# Side-chain replacements in a nanobody against a KEOPS complex subunit

The target is a KEOPS complex subunit from Methanothermobacter.

Target sequence: MNPELQPQNRQKKMMISITIKAEYESREEAEIMKRALEPDNASFVESEIQGSEVRFTTEADSIGTALNTADDLIFSEMVVEKMMKPCDTD

Starting nanobody, numbered sequentially rather than by an antibody scheme: QLQLQESGPGLVKPSETLSLTCTVSGGSVSDSTAYWGWIRQPPGKGLEWIGHIVMKRFHLYEPSLENRVTISVDTSKNQFSLKLSSVTAADTAVYYCARSEMVSPFEHRGQGTLVTVSS

The predicted pose of the binder on its target:
């Protein structure tokens, strides 16, 4: 049975990479945030700094998984940011 | 309630930058739970995700567009915007701005604005 043999391997091996760019007001702030998030980023998110941005890269076998990882990362950053800058916004 | 309205030039020349603005009313672009995004629909095709901005600083972009796209926020005007550089005819589409709470499908979007790339 199975239509199966045509590209089933192709469906299993699709890797998707998403870069999340986080802008900060300064390189110093970006460095602080990158370090604060490193313990949570170990196995599936890579990060680097360029100027005042932190760039996080994640890979997954589907767009949905990659975007869920991005959502989790953004949530973690929101928590860290509130701890470091609790009342600066109007 | 929440309303989103696209604005910007309807005609852009090849190789130039497409620039659109979304005006938000009934809500705030500073809402930390919201993903503010852009999608487009080329003639005769389905909807294509362009990207989102979250908390005014996180940028998530469709990989094939990543090097050409910028989404930004202007809190003083309660607006967010799209810039897409180096356009070609393939970028001709109806562009929609939208709000969602996840990076998945858009739940609130504007009426759409046609942008034609042509000499």
């Amino acid at each position: 049975m199975n239509p199966e043999l045509q590209p089933q391997n192709r469906q299993k091996k699709m890797m998707i990479s998403i870069t999340i760019k986080a802008e900060y007001e300064s390189r110093e702030e970006a460095e602080i945030m990158k370090r604060a998030l490193e313990p949570d980023n170990a196995s599936f998110v890579e990060s680097e700094i360029q100027g005042s941005e932190v760039r996080f890269t994640t890979e997954a076998d589907s767009i949905g998984t990659a975007l869920n990882t991005a959502d989790d990362l953004i949530f973690s950053e929101m928590v860290v940011e509130k701890m470091m800058k609790p009342c600066d916004t109007d | 309630q929440l309303q989103l309205q696209e604005s910007g030039p309807g005609l852009v020349k090849p190789s130039e930058t497409l620039s659109l603005t979304c005006t938000v009313s009934g809500g705030s672009v500073s809402d930390s739970t919201a993903y503010w995004g852009w999608i487009r629909q080329p003639p005769g095709k389905g909807l294509e995700w362009i990207g989102h901005i979250v908390m005014k600083r996180f940028h998530l972009y469709e990989p094939s567009l990543e090097n050409r796209v910028t989404i930004s926020v202007d809190t003083s005007k309660n607006q967010f915007s799209l810039k897409l550089s180096s356009v070609t005819a393939a970028d001709t589409a109806v562009y929609y701005c939208a709000r969602s709470e996840m990076v998945s499908p858009f739940e609130h979007r504007g009426q759409g604005t046609l942008v034609t790339v042509s000499s």

All structures and effects of sequence changes described here are computed predictions, not measurements.

## CDR2 between the target's strand and helix

The first variant carries F58S in CDR2, where the binder's F58 rests against target A22 on a strand and I74 and E77 on a helix. This replacement is predicted to strongly disfavor binding. The variant cannot be placed reliably on the target, probably because serine is too small and polar to fill the space between strand and helix. The starting design remains the incumbent, the best design so far.

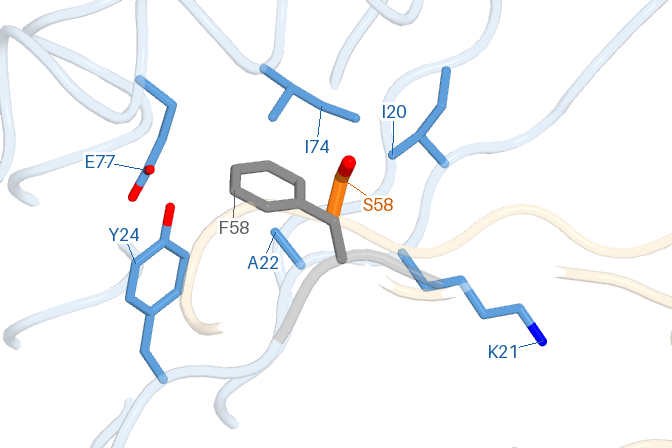
F58S is laid onto the earlier design's pose, with the old side chain gray, the new one orange, and target residues including A22, I74 and E77 blue. These views use one predicted model apiece and draw its polar contacts as dashes; a bond that most other predictions lack is treated as absent in the text.

M55D changes a CDR2 methionine that lies against target M78. Predicted binding goes up, and the variant becomes the incumbent. D55 still touches M78 but brings a negative charge close to target E81. Such a pairing is normally unfavorable, so the contacts do not explain the gain.

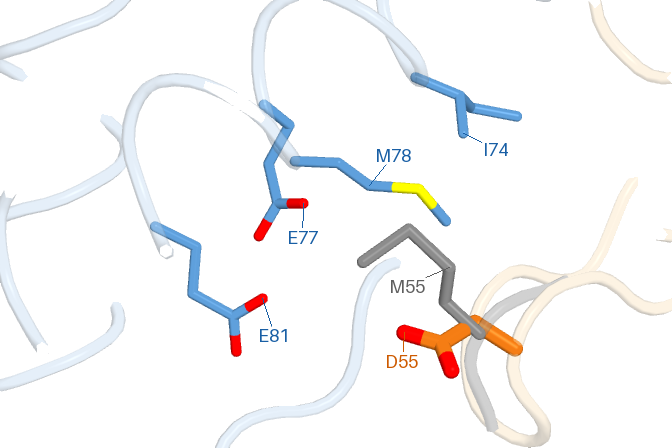
M55D is shown with target I74, E77, M78 and E81.

V54G+F58Y alters two CDR2 residues that touch target I74, with F58 also meeting A22 and E77. Carrying both, the nanobody is expected to bind much more weakly than the incumbent. No dependable arrangement of the complex emerges. Glycine removes a nonpolar side chain and loosens the backbone, while tyrosine adds a hydroxyl that needs room and a partner; either could be responsible.

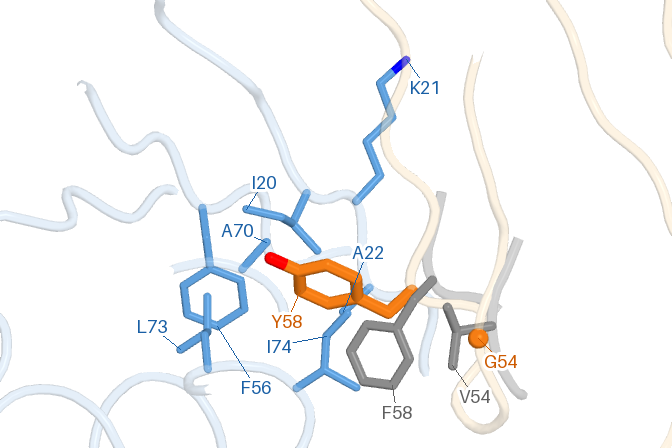
V54G+F58Y is laid onto the earlier design's pose, near target I20, A22, A70 and I74.

R57H replaces a CDR2 arginine that pairs its backbone with target E23 and forms salt bridges to E77 and E81. In predicted binding, the advantage goes to the incumbent. H57 keeps the backbone hydrogen bond but loses the salt bridges. Shorter and mostly uncharged, histidine seems a poorer match for this acidic side of the helix.

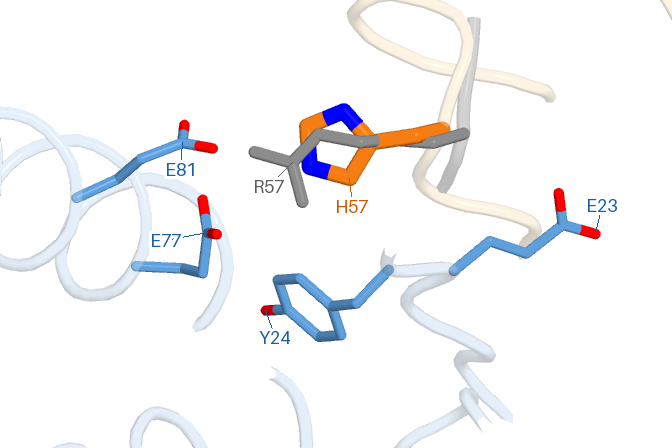
R57H is shown with target E23, Y24, E77 and E81.

## The strand edge and the helix around target D71

In H59T+V103F, the outgoing CDR2 histidine pairs its backbone with target K21, lies against K21 and E23, and hydrogen-bonds to E23. The outgoing CDR3 valine only grazes target D71. Much tighter binding is computed for this variant, and both replacements join M55D in the incumbent.

T59 retains just the backbone pairing. F103 lies against target D71 and F75 and makes a backbone hydrogen bond to D71. Elsewhere, binder Y35 gains a hydrogen bond to the D71 backbone, while binder W49 loses contact with target L67. The larger ring plausibly covers the helix better, although this variant alone cannot divide the credit between the replacements.

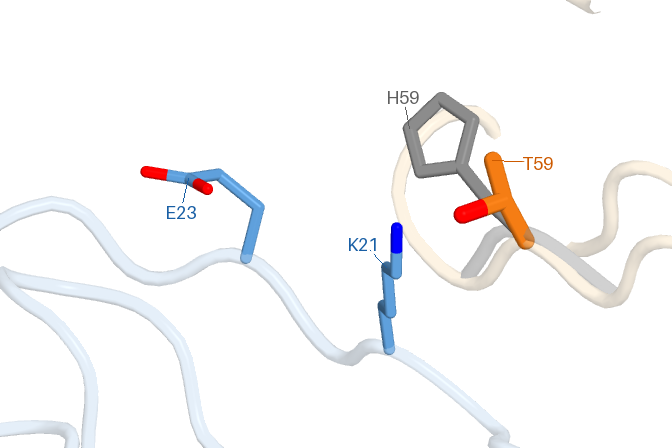
H59T is shown with target K21 and E23.

Y35L+R57I replaces the CDR1 tyrosine that touches and hydrogen-bonds to target D71, along with the arginine that engages target E23, E77 and E81. Together these changes are predicted to disfavor binding heavily. The model finds no trustworthy position for the nanobody. Aliphatic side chains can supply neither the tyrosine's hydrogen bonds nor the arginine's salt bridges, and either loss may contribute.

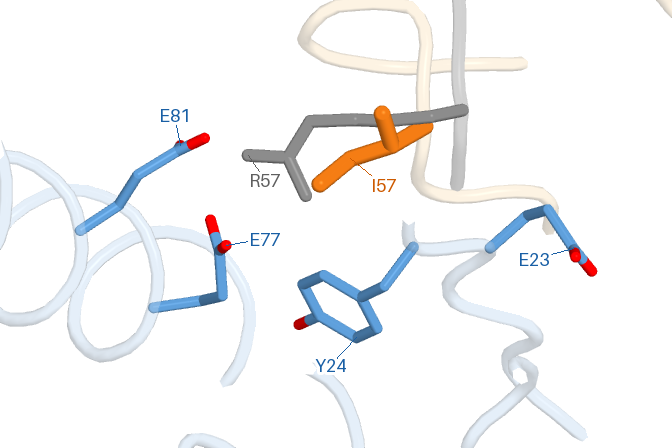
R57I is shown with target E23, Y24, E77 and E81.

Y35F+V54L removes the hydroxyl from that same tyrosine beside target D71 and enlarges the valine against target I74. Modelled binding drops sharply, and the placement of the nanobody is again uncertain. Both replacements look conservative, yet phenylalanine cannot make the hydroxyl's hydrogen bonds and leucine may not fit where valine does. Their effects are not separated here.

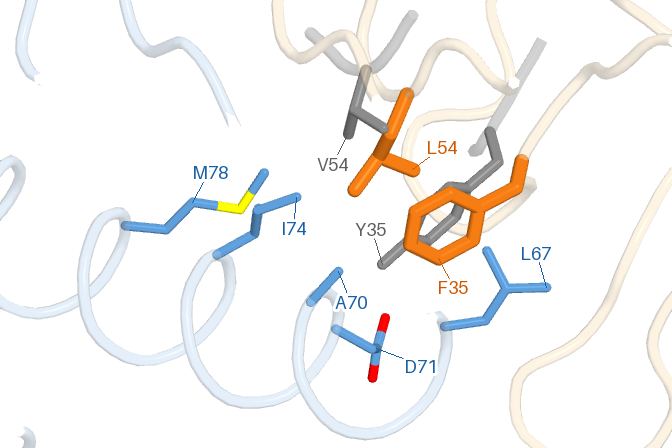
Y35F+V54L is shown with target L67, A70, D71, I74 and M78.

F103G removes the CDR3 ring that covers target D71 and F75. With glycine here, the nanobody is predicted to be a far weaker binder than the incumbent. G103 hardly reaches D71, binder Y35 loses its bond to the D71 backbone, and binder M102 leaves target I74, although binder W49 regains target L67. The ring thus appears both to make its own contacts and to hold its neighbors against the helix.

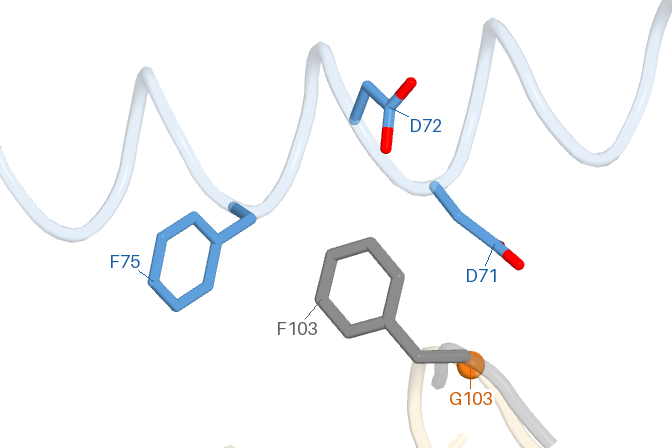
F103G is shown with target D71, D72 and F75.

H52G removes a CDR2 side chain that only brushes target L67. The predicted comparison favors the incumbent by a wide margin. G52 has no persistent target contact, while in the binder's framework P63 meets target S17 and E66 forms a salt bridge with target R55. These distant changes suggest a shift in how the nanobody sits, so histidine may serve mainly to support the shape of CDR2.

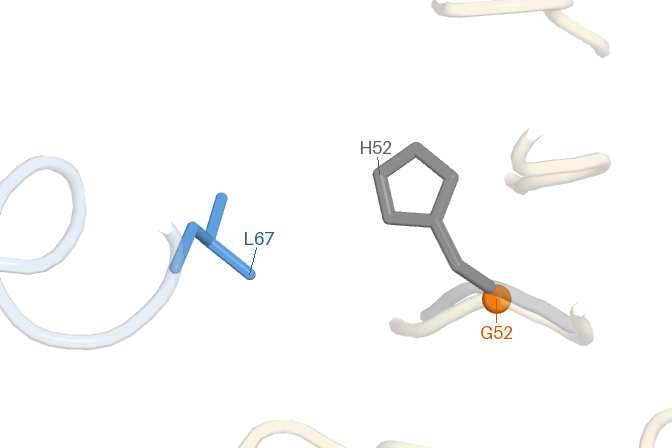
H52G is shown with target L67.

T59D+F103V puts an acid at the position paired with the backbone of target K21 and restores valine in place of the ring on target D71 and F75. The calculation gives much weaker binding. D59 keeps the pairing, but V103 merely skims target N68. Binder R57 loses its backbone bond to target E23, and binder M102 loses target I74. Both the strand and helix contacts seem to loosen, and neither replacement can be blamed alone.

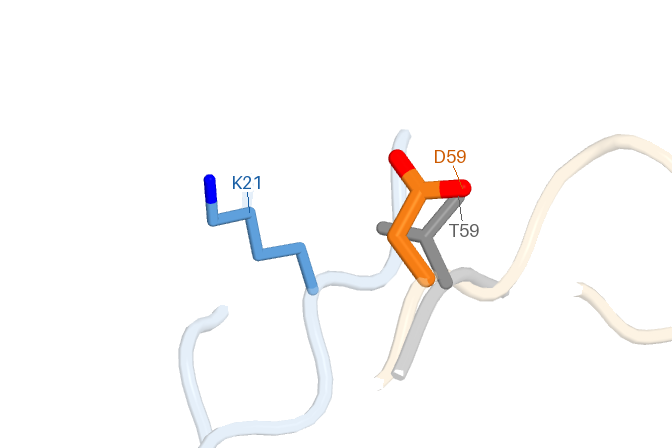
T59D is shown with target K21.

P105R changes a CDR3 proline that has no lasting contact with the target. The replacement is predicted to favor binding and is carried forward in the incumbent. R105 forms a salt bridge with target D71. The long, positive side chain probably helps by complementing an acid already surrounded by binder residues, though removing proline may also relax the loop.

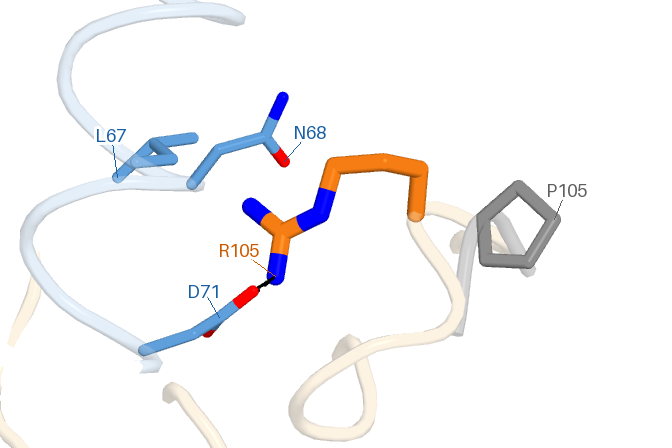
P105R is shown with target L67, N68 and D71.

## The strand edge and the rim

T59V exchanges a hydroxyl for a methyl group on the residue paired with the backbone of target K21. Predicted binding falls steeply. V59 preserves that pairing, but the backbone bond between binder R57 and target E23 disappears. Valine and threonine are similar in size and both suit strands, so the hydroxyl appears to matter, perhaps by steadying this stretch of CDR2.

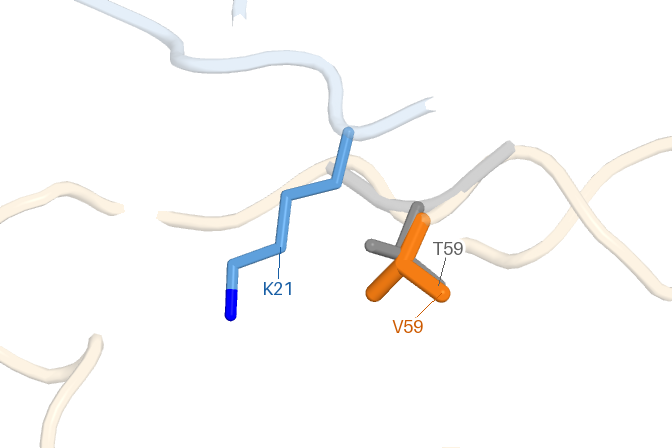
T59V is shown with target K21.

Y61R replaces a CDR2 tyrosine in light contact with target I18 and T19. The resulting nanobody is expected to bind far less well than the incumbent. R61 gains a backbone hydrogen bond with T19 but places its positive charge near target K21. Binder E66 trades its salt bridge with K21 for contact and a hydrogen bond with T19, and binder P63 meets target S17. Repulsion and the lost salt bridge probably outweigh the additions.

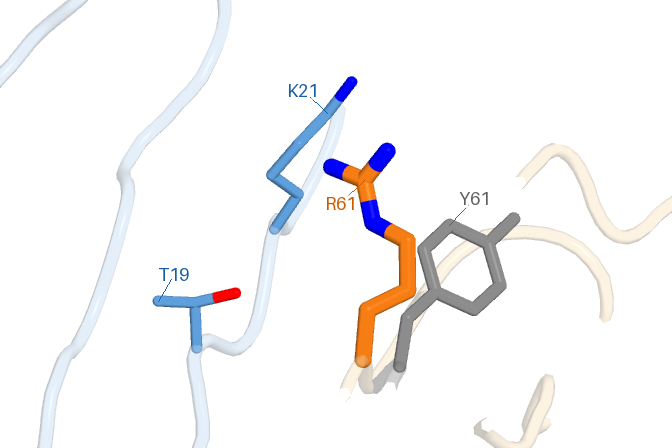
Y61R is shown with target T19 and K21.

S32R+Y61F changes a CDR1 serine at the fringe of target M78 and the tyrosine beside target I18 and T19. Against the incumbent, predicted binding is roughly a tie, and neither replacement is kept. R32 forms a salt bridge with target E81, while F61 keeps the tyrosine's light contacts. A peripheral salt bridge may be worth little in competition with water, or the two changes may offset each other.

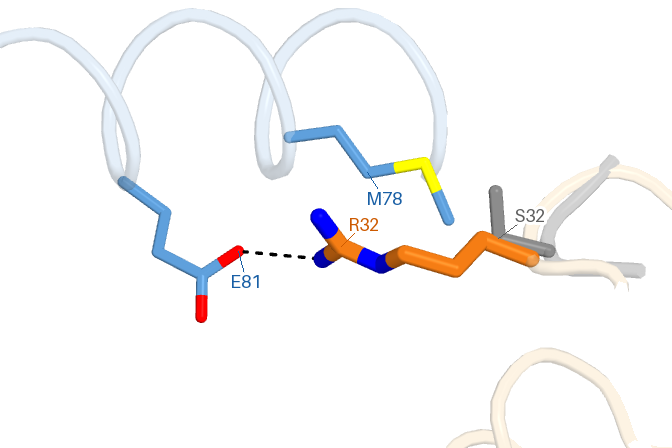
S32R is shown with target M78 and E81.

## The nonpolar patch around target I74 and F75

V54L, now on its own, lengthens the CDR2 side chain resting on target I74. Computed binding is much weaker. Despite its size, L54 makes only glancing contact with target I74 and M78, while binder Y35 gains contact with I74 and loses its bond to the backbone of target D71. The site seems to require the compact, branched shape of valine as well as its nonpolar character.

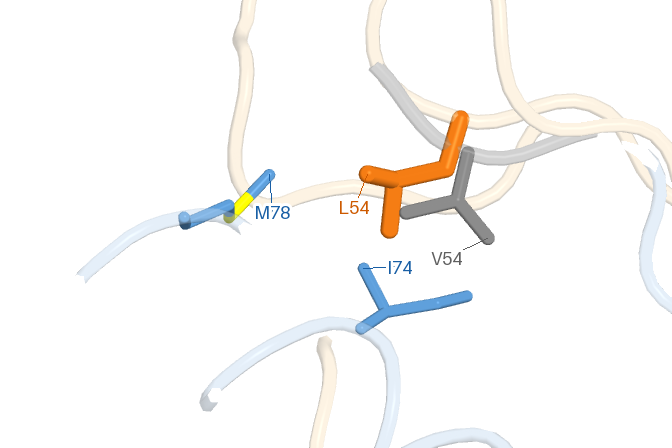
V54L is shown with target I74 and M78.

F58Y+M102D modifies the ring against target A22, I74 and E77 and the CDR3 methionine lying across target D71 and I74. In the prediction, this pair strongly disfavors binding. Y58 keeps the ring's contacts, reaches target M78 and hydrogen-bonds to E77, but D102 scarcely meets D71. Binder Y35 loses its packing against D71 and its bond to that residue's backbone. Binder F103 leaves target F75 and, with binder W49 and L60, settles against target L67. An acid near D71 or the added hydroxyl could each have displaced the nanobody along the helix.

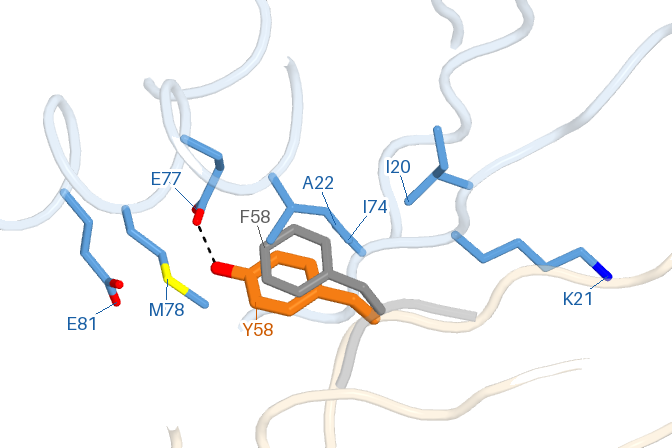
F58Y is shown with target residues including A22, I74, E77 and M78.

F103M substitutes a flexible nonpolar chain for the ring on target D71 and F75. Predicted binding goes down. M103 keeps the backbone hydrogen bond and the contact with D71, but not the contact with F75. Methionine apparently does part of the ring's job, which fits a smaller penalty than that of glycine.

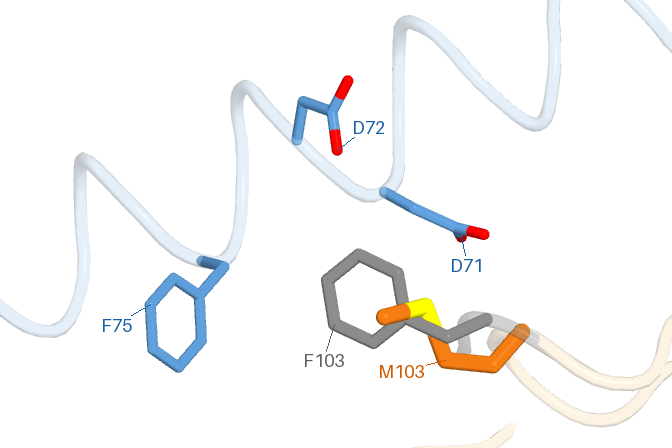
F103M is shown with target D71, D72 and F75.

## The whole interface

The best design of the series carries M55D+H59T+V103F+P105R. Its interface is modelled with confidence, and it is predicted to bind far better than the starting nanobody.

Final sequence: QLQLQESGPGLVKPSETLSLTCTVSGGSVSDSTAYWGWIRQPPGKGLEWIGHIVDKRFTLYEPSLENRVTISVDTSKNQFSLKLSSVTAADTAVYYCARSEMFSRFEHRGQGTLVTVSS

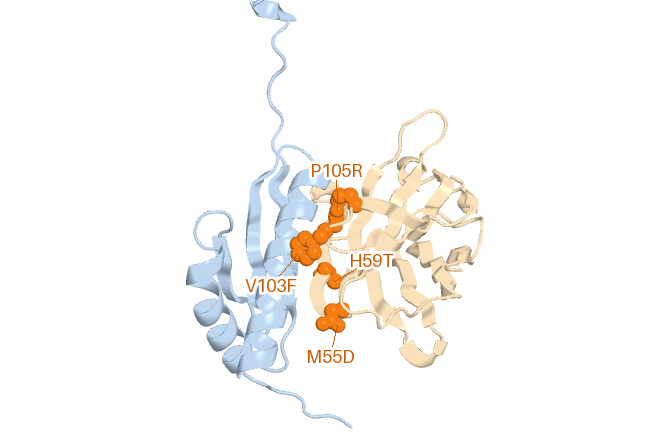
The final complex is shown with the target pale blue, the binder pale orange, and the side chains that differ from the start as orange spheres.

The predictions favor a binder that pairs with the target's strand while covering the adjacent helix. Along the strand, binder R57 and T59 make backbone hydrogen bonds to target E23 and K21. Arginine suits position 57 because it can also reach target E77 and E81, and threonine is strongly preferred to valine at 59. Nearby, binder L60 rests on target I20 and binder E66 forms a salt bridge with K21.

On the helix, the predictions favor closely fitted nonpolar side chains: a compact valine at binder position 54 and phenylalanine at 58 against target I74, and an aromatic ring at 103 reaching target F75. Target D71 is met by a positive charge at binder position 105, hydrogen bonds from Y35 and packing from M102, although the last two are tested only in combined replacements. Aspartate is preferred to methionine at binder position 55, for no evident structural reason.

The predictions argue against stripping the side chains at binder positions 52, 58 or 103, enlarging V54 to leucine, giving up the salt bridges of R57, or placing a positive charge at 61 beside target K21. They also advise care with residues such as binder H52, which touches the target only lightly yet appears to support the interface around it.